# Shaping a minibinder for an Amycolatopsis helix-turn-helix protein

The starting design is an 86-residue helical minibinder that rests its third and fourth helices against the target, a helix-turn-helix domain-containing protein from Amycolatopsis.

Target sequence: MSYTEFCDAGSSVFLTIRQTAWLLGVSESRVSWAIRVGLLRAVRRRSRVAIPVADVQRVLAGGDVR

Starting design: GPKESKEERIRRIIRRFAEKFKGLGEEAVEAFEEIARAVMDGEGRAARRIIRSIDDDEVVILLLTFIARMLNVMEDDDEEEEEEEE

Modelled complex:
């Protein structure tokens, strides 16, 4: 594994749905909705949904997931 | 056996990120310190307010990365000390 992964700032760090809800100040159901409609990307890691920090930043800066 | 406590892991994360923020200037250091307190206190509203007040995307990404690391350690599954059954 190379160190070029840091070039994808934020994509190497992920949050769970619960942690994302905490950061955004919304329910977990609202985070799930945001994933379904494409406002947040989700990848599967070891059977868990993981959301890139970069997507959470984008929503905090300009989006309202209410 | 002895193992690193959750509190020791948290301190190590804070120390490592503090060094990164020192390189970004005094305003970034102040934001980091406020974010660290907000995370330790469970104050999501305060953390969001601080993040939204910052115009520098690199600082914001680093703050969010720090928060993610802290939340992962603080919410680890059953990191309770092992109990022995004899």

The binder's helix 4 supplies most of the interface. Its Val60 and Ile61 lie against target Gln57, while its Leu64, Thr65, Ile67 and Ala68 cover a hydrophobic surface that includes target Val13, Leu15, Leu23 and Val53. Further along, binder Leu71 meets target Gln19 and Trp22, and binder Asn72 hydrogen-bonds to that glutamine. From helix 3, Arg48 reaches the backbone of target Trp22.

Every structure and binding outcome here comes from computation, not experiment. Each step applies mutations to the working design, the best binder so far.

## Step 1: Positions 48, 64 and 75

For arginine 48 to phenylalanine, leucine 64 to alanine and glutamate 75 to proline, the model expects binding to fall sharply. Binder Arg48 normally lies along target Leu23, Leu24, Gly25 and Leu60, and binder Leu64 against target Leu23, Val53 and Gln57. The variant cannot be placed reliably, so its contacts are unknown. Lost packing or a proline disturbing helix 4 could be responsible. The starting design stays.

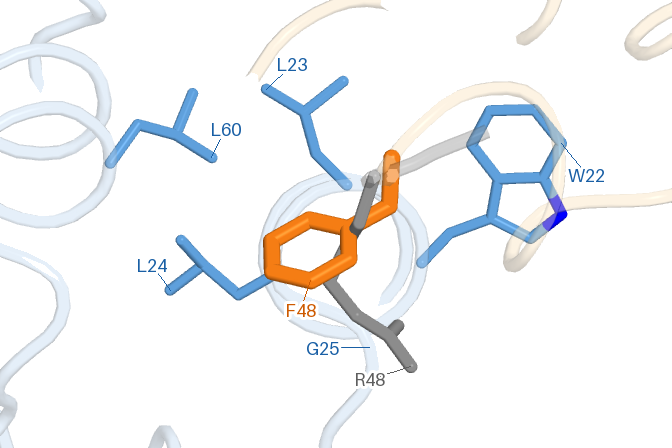
Arginine 48 to phenylalanine, with the old side chain gray, the new one orange, and target Trp22, Leu23, Leu24, Gly25 and Leu60 blue. Each close-up shows one of several predicted models, with close polar atoms joined by dashes; the text follows the consensus of the predictions, so the two can differ.

## Step 2: Positions 60 and 82

Swapping valine 60 to alanine and glutamate 82 to aspartate is predicted to give a stronger binder. The smaller Ala60 only grazes target Gln57, and position 82 has no lasting contact either way. Binder Ile51 now meets target Leu60, while binder Arg48 leaves target Gly25. Less bulk at 60 may let the helices settle better, though neither mutation is tested alone. Both are carried forward.

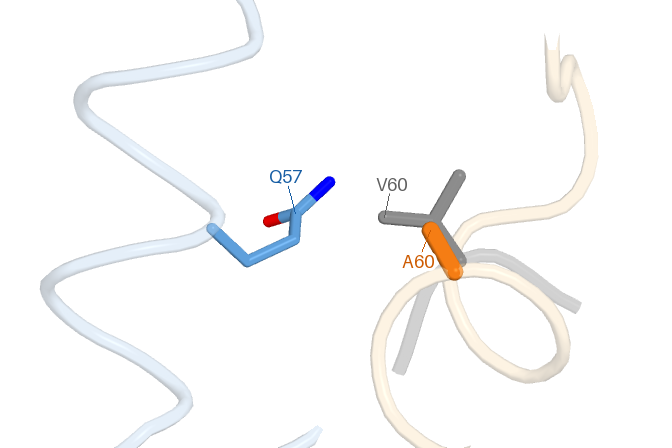
Valine 60 to alanine, beside target Gln57.

## Step 3: Positions 58, 67 and 71

Changing glutamate 58, isoleucine 67 and leucine 71 all to valine seems to hurt predicted binding badly. In the working design these residues touch target Tyr3, Leu23 and the Gln19–Trp22 pair, respectively. No trustworthy arrangement emerges for the variant. Valine is short and a relatively poor helix former, so both the reach and the stability of helix 4 may suffer. None is kept.

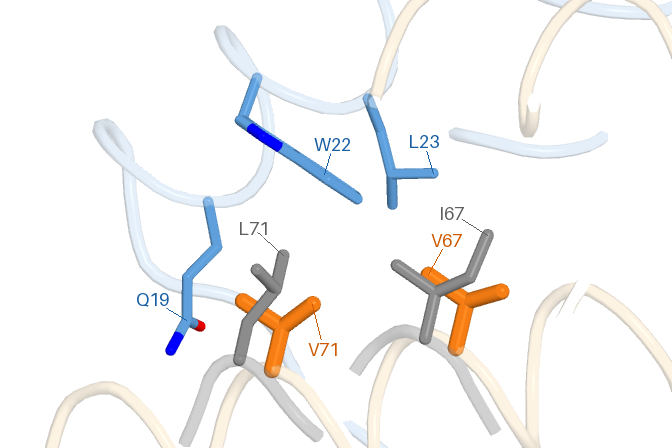
Leucine 71 and isoleucine 67 to valine, near target Gln19, Trp22 and Leu23.

## Step 4: Positions 52 and 72

With arginine 52 to aspartate and asparagine 72 to serine applied, modelled binding is greatly reduced. Both shorter side chains give up a hydrogen bond, position 52 to the backbone of target Leu60 and position 72 to target Gln19. The binder also moves, bringing its Arg48 near the likewise positive target Arg66. Any of these could contribute, and the pair is dropped.

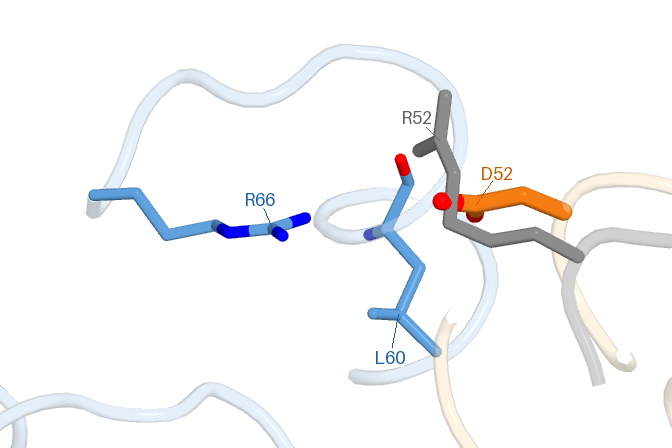
Arginine 52 to aspartate, with target Leu60 and Arg66.

## Step 5: Positions 57 and 69

The variant with aspartate 57 to glutamate and arginine 69 to glutamine has computed binding on par with the working design's. Position 57 loses its hydrogen bond to target Gln57, which suggests that this bond matters little. Position 69 merely trades a faint contact with target Val13 for one with Ser11. The working design is unchanged.

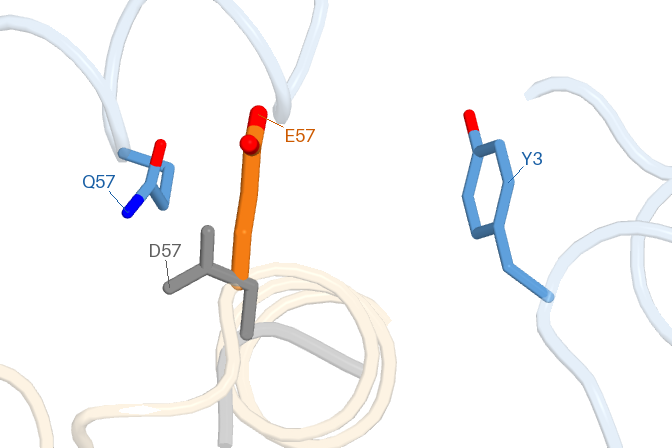
Aspartate 57 to glutamate, near target Tyr3 and Gln57.

## Step 6: Positions 65 and 77

For threonine 65 to serine and aspartate 77 to leucine, the model expects binding to rise. Serine keeps the contact with target Val13 despite having one methyl group fewer, and binder Leu64 now also reaches target Val56. Neither residue at 77 holds the target steadily. Trimming position 65 may allow a closer fit, but an indirect effect from 77 is also possible. Both join the working design.

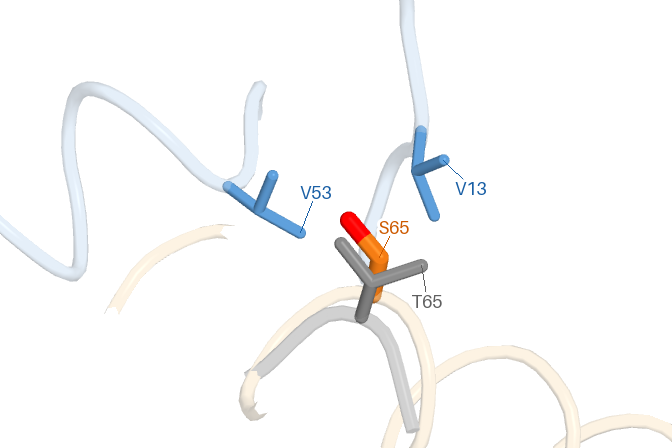
Threonine 65 to serine, with target Val13 and Val53.

## Step 7: Positions 43, 44 and 57

Swapping glutamate 43 to aspartate, glycine 44 to proline and aspartate 57 to glutamate is expected to leave an about equally good binder. The proline ring rests on target Trp22, which position 43 still only skims, and binder Ile61 gains target Ala54. However, binder Ile67 leaves target Leu23, and position 57 again loses its hydrogen bond. Gains and losses may cancel, and nothing is adopted.

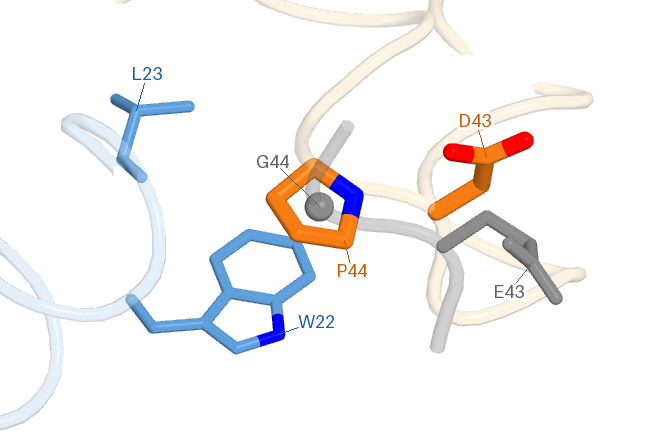
Glycine 44 to proline and glutamate 43 to aspartate, near target Trp22 and Leu23.

## Step 8: Positions 64 and 71

Changing leucine 64 to arginine and leucine 71 to tyrosine seems, in the model, to hurt severely. Binder Leu64 sits among target Leu23, Val53, Val56, Gln57 and Leu60, a largely nonpolar patch where burying a charge would be costly. That is a plausible cause, but the tyrosine adds bulk too, and there is no dependable structure to inspect. Both are discarded.

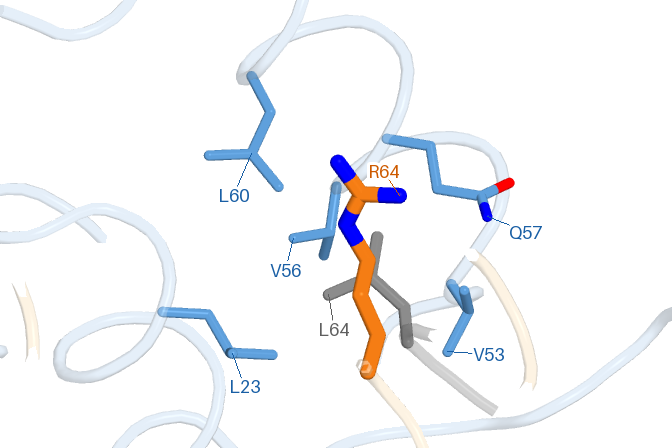
Leucine 64 to arginine, among target Leu23, Val53, Val56, Gln57 and Leu60.

## Step 9: Positions 47, 54 and 57

With alanine 47 to isoleucine, isoleucine 54 to threonine and aspartate 57 to threonine applied, predicted binding is enhanced. Where alanine hardly reaches target Trp22, Ile47 lies against it, and a broad aromatic ring suits such a hydrophobic partner. Loop position 54 stays off the interface, and Thr57 forgoes the hydrogen bond to target Gln57. Elsewhere, binder Ile61 gains target Ala54 and binder Leu64 loses target Leu23. The tryptophan contact is an appealing explanation, although it is not isolated. All three mutations are carried forward.

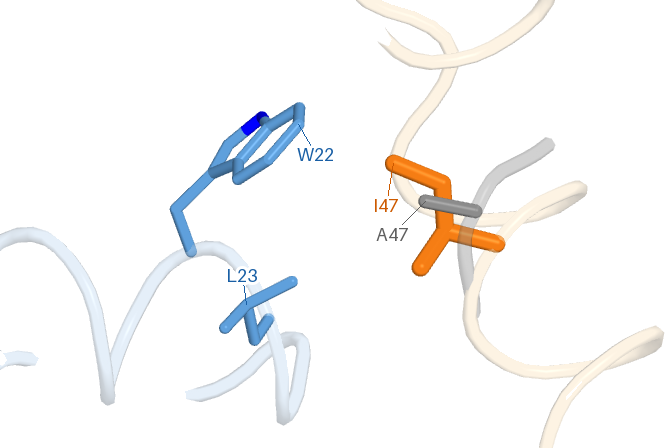
Alanine 47 to isoleucine, beside target Trp22 and Leu23.

## Step 10: Positions 72 and 81

The variant with asparagine 72 to glycine and glutamate 81 to proline is computed to bind more weakly than the working design. Glycine has no side chain to hydrogen-bond with target Gln19, and the binder repositions. Position 81 makes no stable contact before or after. The lost bond echoes step 4, though glycine and proline can also destabilize helices. Neither is kept.

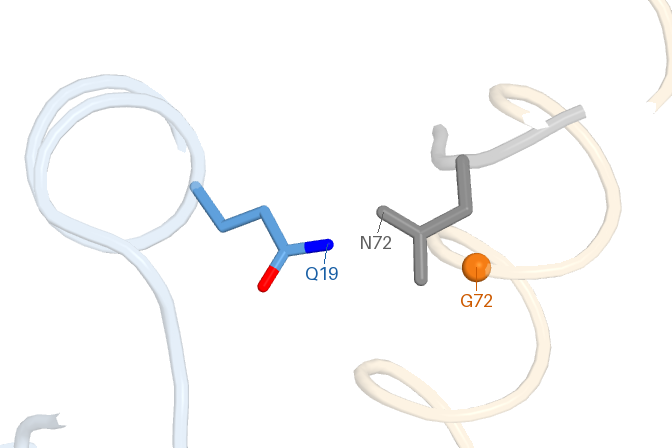
Asparagine 72 to glycine, with target Gln19.

## Step 11: Positions 51 and 71

For isoleucine 51 to leucine and leucine 71 to phenylalanine, the model expects binding to fall. Position 51 still meets target Leu60, and the ring at 71 adds target Leu15 and Leu23 to its neighbors. Yet the binder shifts: its Leu64 loses target Leu60 while regaining Leu23, its Ala68 loses target Leu15, and its Asn72 no longer bonds to target Gln19. The ring may gain contacts at other residues' expense. The working design stands.

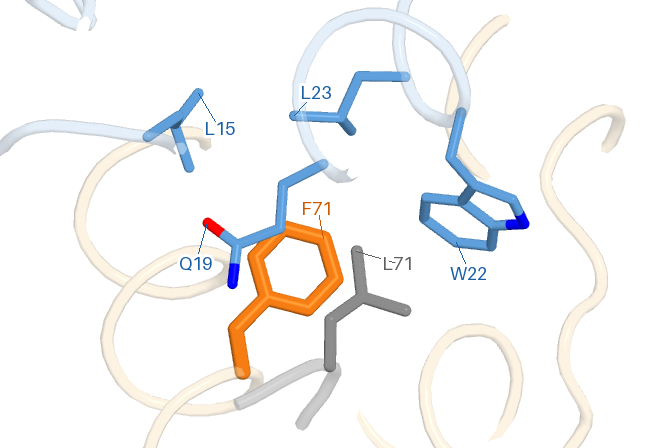
Leucine 71 to phenylalanine, among target Leu15, Gln19, Trp22 and Leu23.

## Step 12: Positions 51 and 65

Swapping isoleucine 51 to valine and serine 65 to tyrosine is predicted to leave a much weaker binder. Val51 retains target Leu60. Tyr65 keeps target Val13 and extends to Phe6 and Cys7, but the binder sits differently. Taken with step 6, this suggests limited room at position 65. Both mutations are set aside.

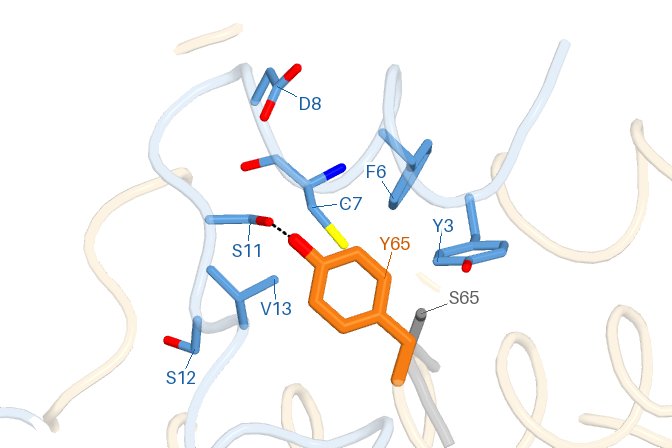
Serine 65 to tyrosine near target Phe6, Cys7 and Val13, with the old binder overlaid on the new pose.

## Step 13: Positions 43, 72 and 83

Changing glutamate 43 to methionine, asparagine 72 to tyrosine and glutamate 83 to tyrosine seems to hurt computed binding greatly. The binder moves, and its Met43 and Met40 engage target Trp22, while its Tyr83 finds no steady partner. Binder Tyr72 loses the hydrogen bond to target Gln19, and binder Ile67 leaves target Leu23. The working design's salt bridge from Glu75 to target Arg18 also breaks. The new tryptophan contacts apparently cannot compensate, and the variant is dropped.

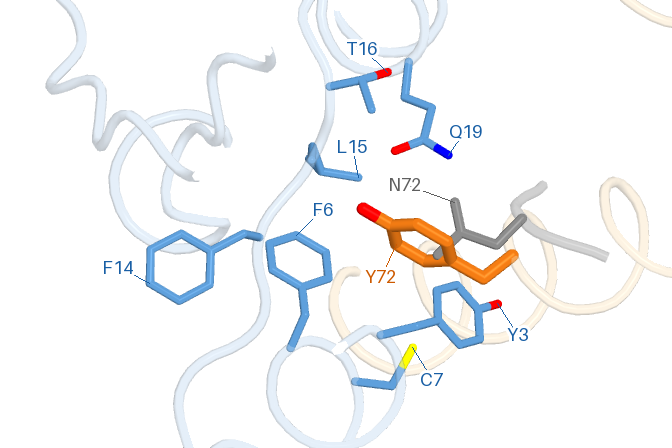
Asparagine 72 to tyrosine, near target Phe14, Leu15, Thr16 and Gln19.

## Step 14: Positions 60 and 75

The variant with alanine 60 to glutamate and glutamate 75 to histidine has far weaker predicted binding than the working design. Glu60 gains a hydrogen bond to target Gln57, but the mostly neutral His75 loses both the salt bridge to target Arg18 and a hydrogen bond to target Gln19. Binder Arg52 also stops resting on target Leu60. The lost charge pair and renewed bulk at 60 are both suspects. Neither mutation stays.

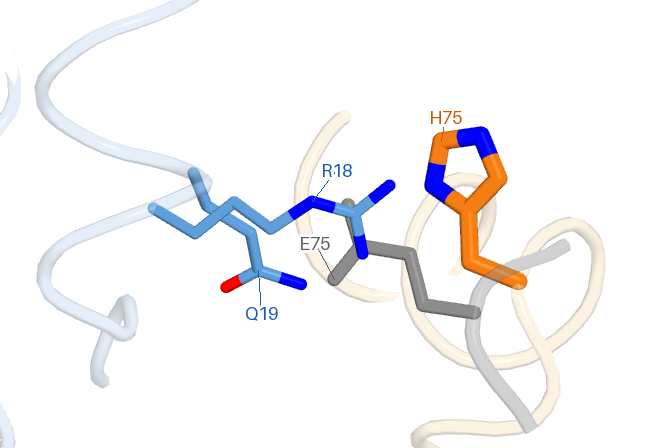
Glutamate 75 to histidine, with target Arg18 and Gln19.

## Step 15: Positions 64, 68 and 77

With leucine 64 to phenylalanine, alanine 68 to serine and leucine 77 to glutamate, modelled binding is much weaker than that of the working design. Phe64 trades target Leu60 for Leu23, polar Ser68 only brushes target Leu15, and position 77 loses its glancing contacts. The binder shifts, lifting its Ala60 and Ile61 off target Gln57, perhaps because the ring acts as a wedge. All three are rejected.

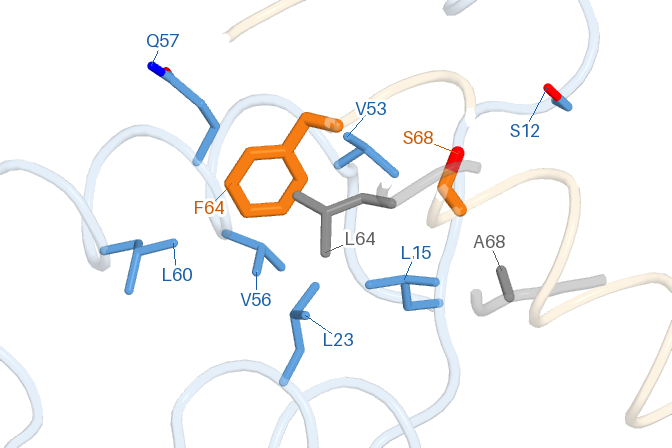
Leucine 64 to phenylalanine and alanine 68 to serine, near target Leu15, Leu23, Val53, Gln57 and Leu60.

## Step 16: Positions 48 and 83

For arginine 48 to methionine and glutamate 83 to aspartate, the model expects a steep fall in binding. Methionine keeps target Leu60 but abandons Leu23, Leu24 and Gly25, whereas position 83 loses only a marginal contact with target Arg46. Arginine's long, positive side chain may suit this spot, where a target helix ends and would expose backbone carbonyls. The working design is retained.

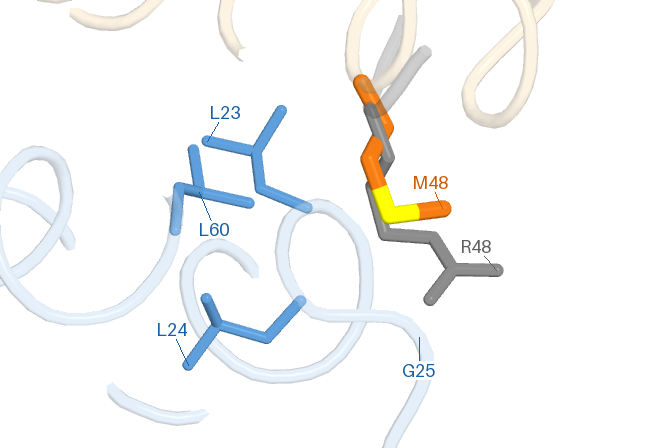
Arginine 48 to methionine, with target Leu23, Leu24, Gly25 and Leu60.

## Step 17: Positions 47 and 80

Swapping isoleucine 47 to methionine and glutamate 80 to aspartate is expected to give a weaker binder. Met47 keeps target Trp22 and adds Leu23, while position 80 remains without a steady partner. The contacts do not explain the decline. Neither mutation is adopted.

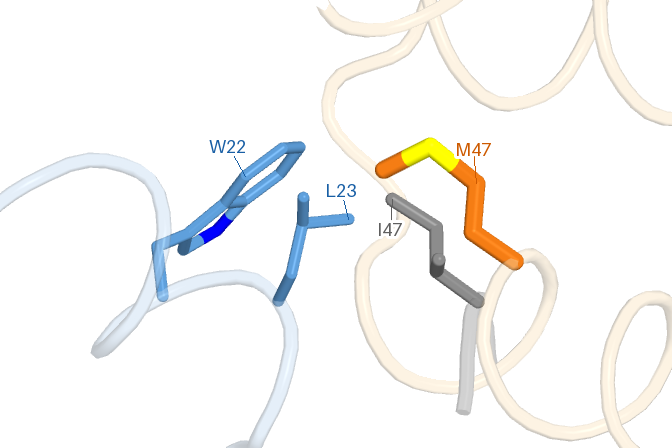
Isoleucine 47 to methionine, beside target Trp22 and Leu23.

## Step 18: Positions 48, 51 and 77

Changing arginine 48 to valine, isoleucine 51 to phenylalanine and leucine 77 to threonine seems to hurt predicted binding heavily. The variant's placement is too uncertain to show contacts. Valine probably cannot span target Leu23 through Gly25 as arginine does, and phenylalanine may crowd target Leu60. Binder Leu77 is only lightly engaged to begin with. Nothing is carried forward.

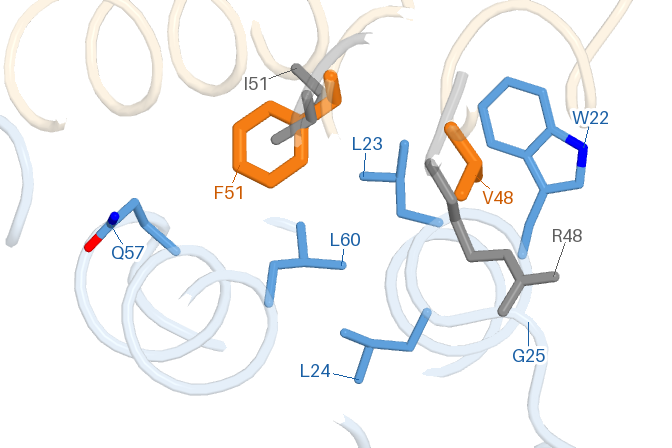
Arginine 48 to valine and isoleucine 51 to phenylalanine, near target Trp22 through Gly25, Gln57 and Leu60.

## Step 19: Positions 58 and 64

With glutamate 58 to isoleucine and leucine 64 to tryptophan applied, computed binding is sharply reduced. Ile58 picks up target Met1, and Trp64 adds target Leu15, Leu23 and a hydrogen bond to Gln57. As in step 15, however, binder Ala60 and Ile61 lose their hold on the target. A large ring here may prop the start of helix 4 away. Both are discarded.

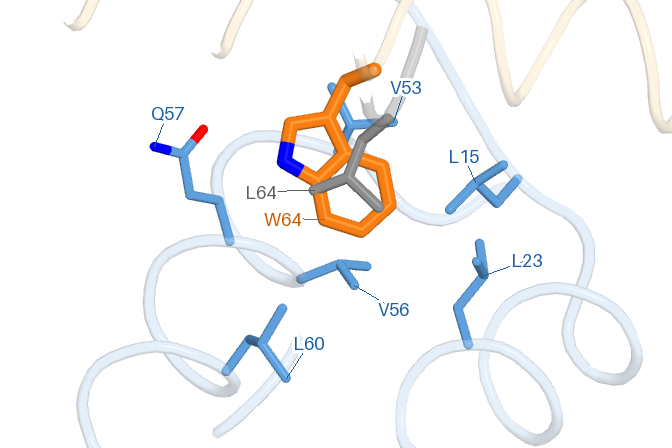
Leucine 64 to tryptophan, among target Leu15, Leu23, Val53, Val56, Gln57 and Leu60.

## The final design

The best design overall comes from step 9 and is predicted to bind far better than the start. It combines the mutations of steps 2, 6 and 9, giving Ile47, Thr54, Thr57, Ala60, Ser65, Leu77 and Asp82.

Final sequence: GPKESKEERIRRIIRRFAEKFKGLGEEAVEAFEEIARAVMDGEGRAIRRIIRSTDDTEVAILLLSFIARMLNVMEDLDEEEDEEEE

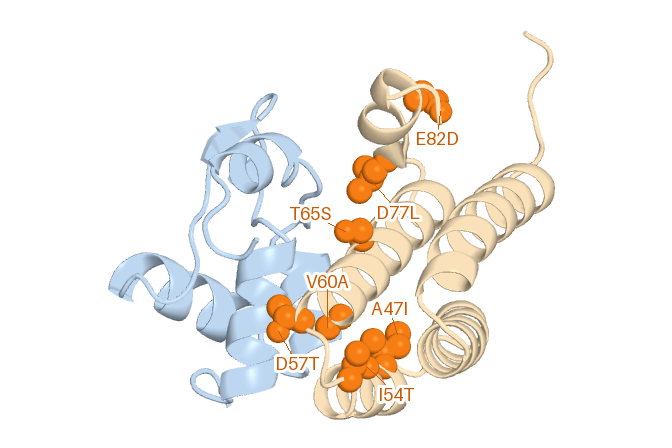
The final complex, with the target pale blue, the binder pale orange and side chains that differ from the start as orange spheres.

## What this target wants from a binder

Because every step combines mutations, preferences at single positions are inferences. Along the binder's helix 4, the predictions favor medium-sized aliphatic side chains: Leu64 against target Val53, Val56, Gln57 and Leu60, Ile61 against target Ala54 and Gln57, Ile67 against target Leu23, and Leu71 against target Gln19 and Trp22. Between these, they favor small residues at 60, 65 and 68. At the helix's far end, they favor an amide at 72 for target Gln19 and an acid at 75 for target Arg18 and Gln19.

On helix 3, they favor isoleucines at 47 and 51 for target Trp22 and Leu60. They also favor long arginines, at 48 along target Leu23 through Gly25 and at 52 reaching the backbone of target Leu60.

The predictions argue against aromatic rings at binder positions 64, 65, 71 and 72, a charge or a cavity at 64, and replacing Arg48, Asn72 or Glu75. Bulkier side chains often touch more of this target while the design fares worse, so a new contact is best judged together with what it displaces.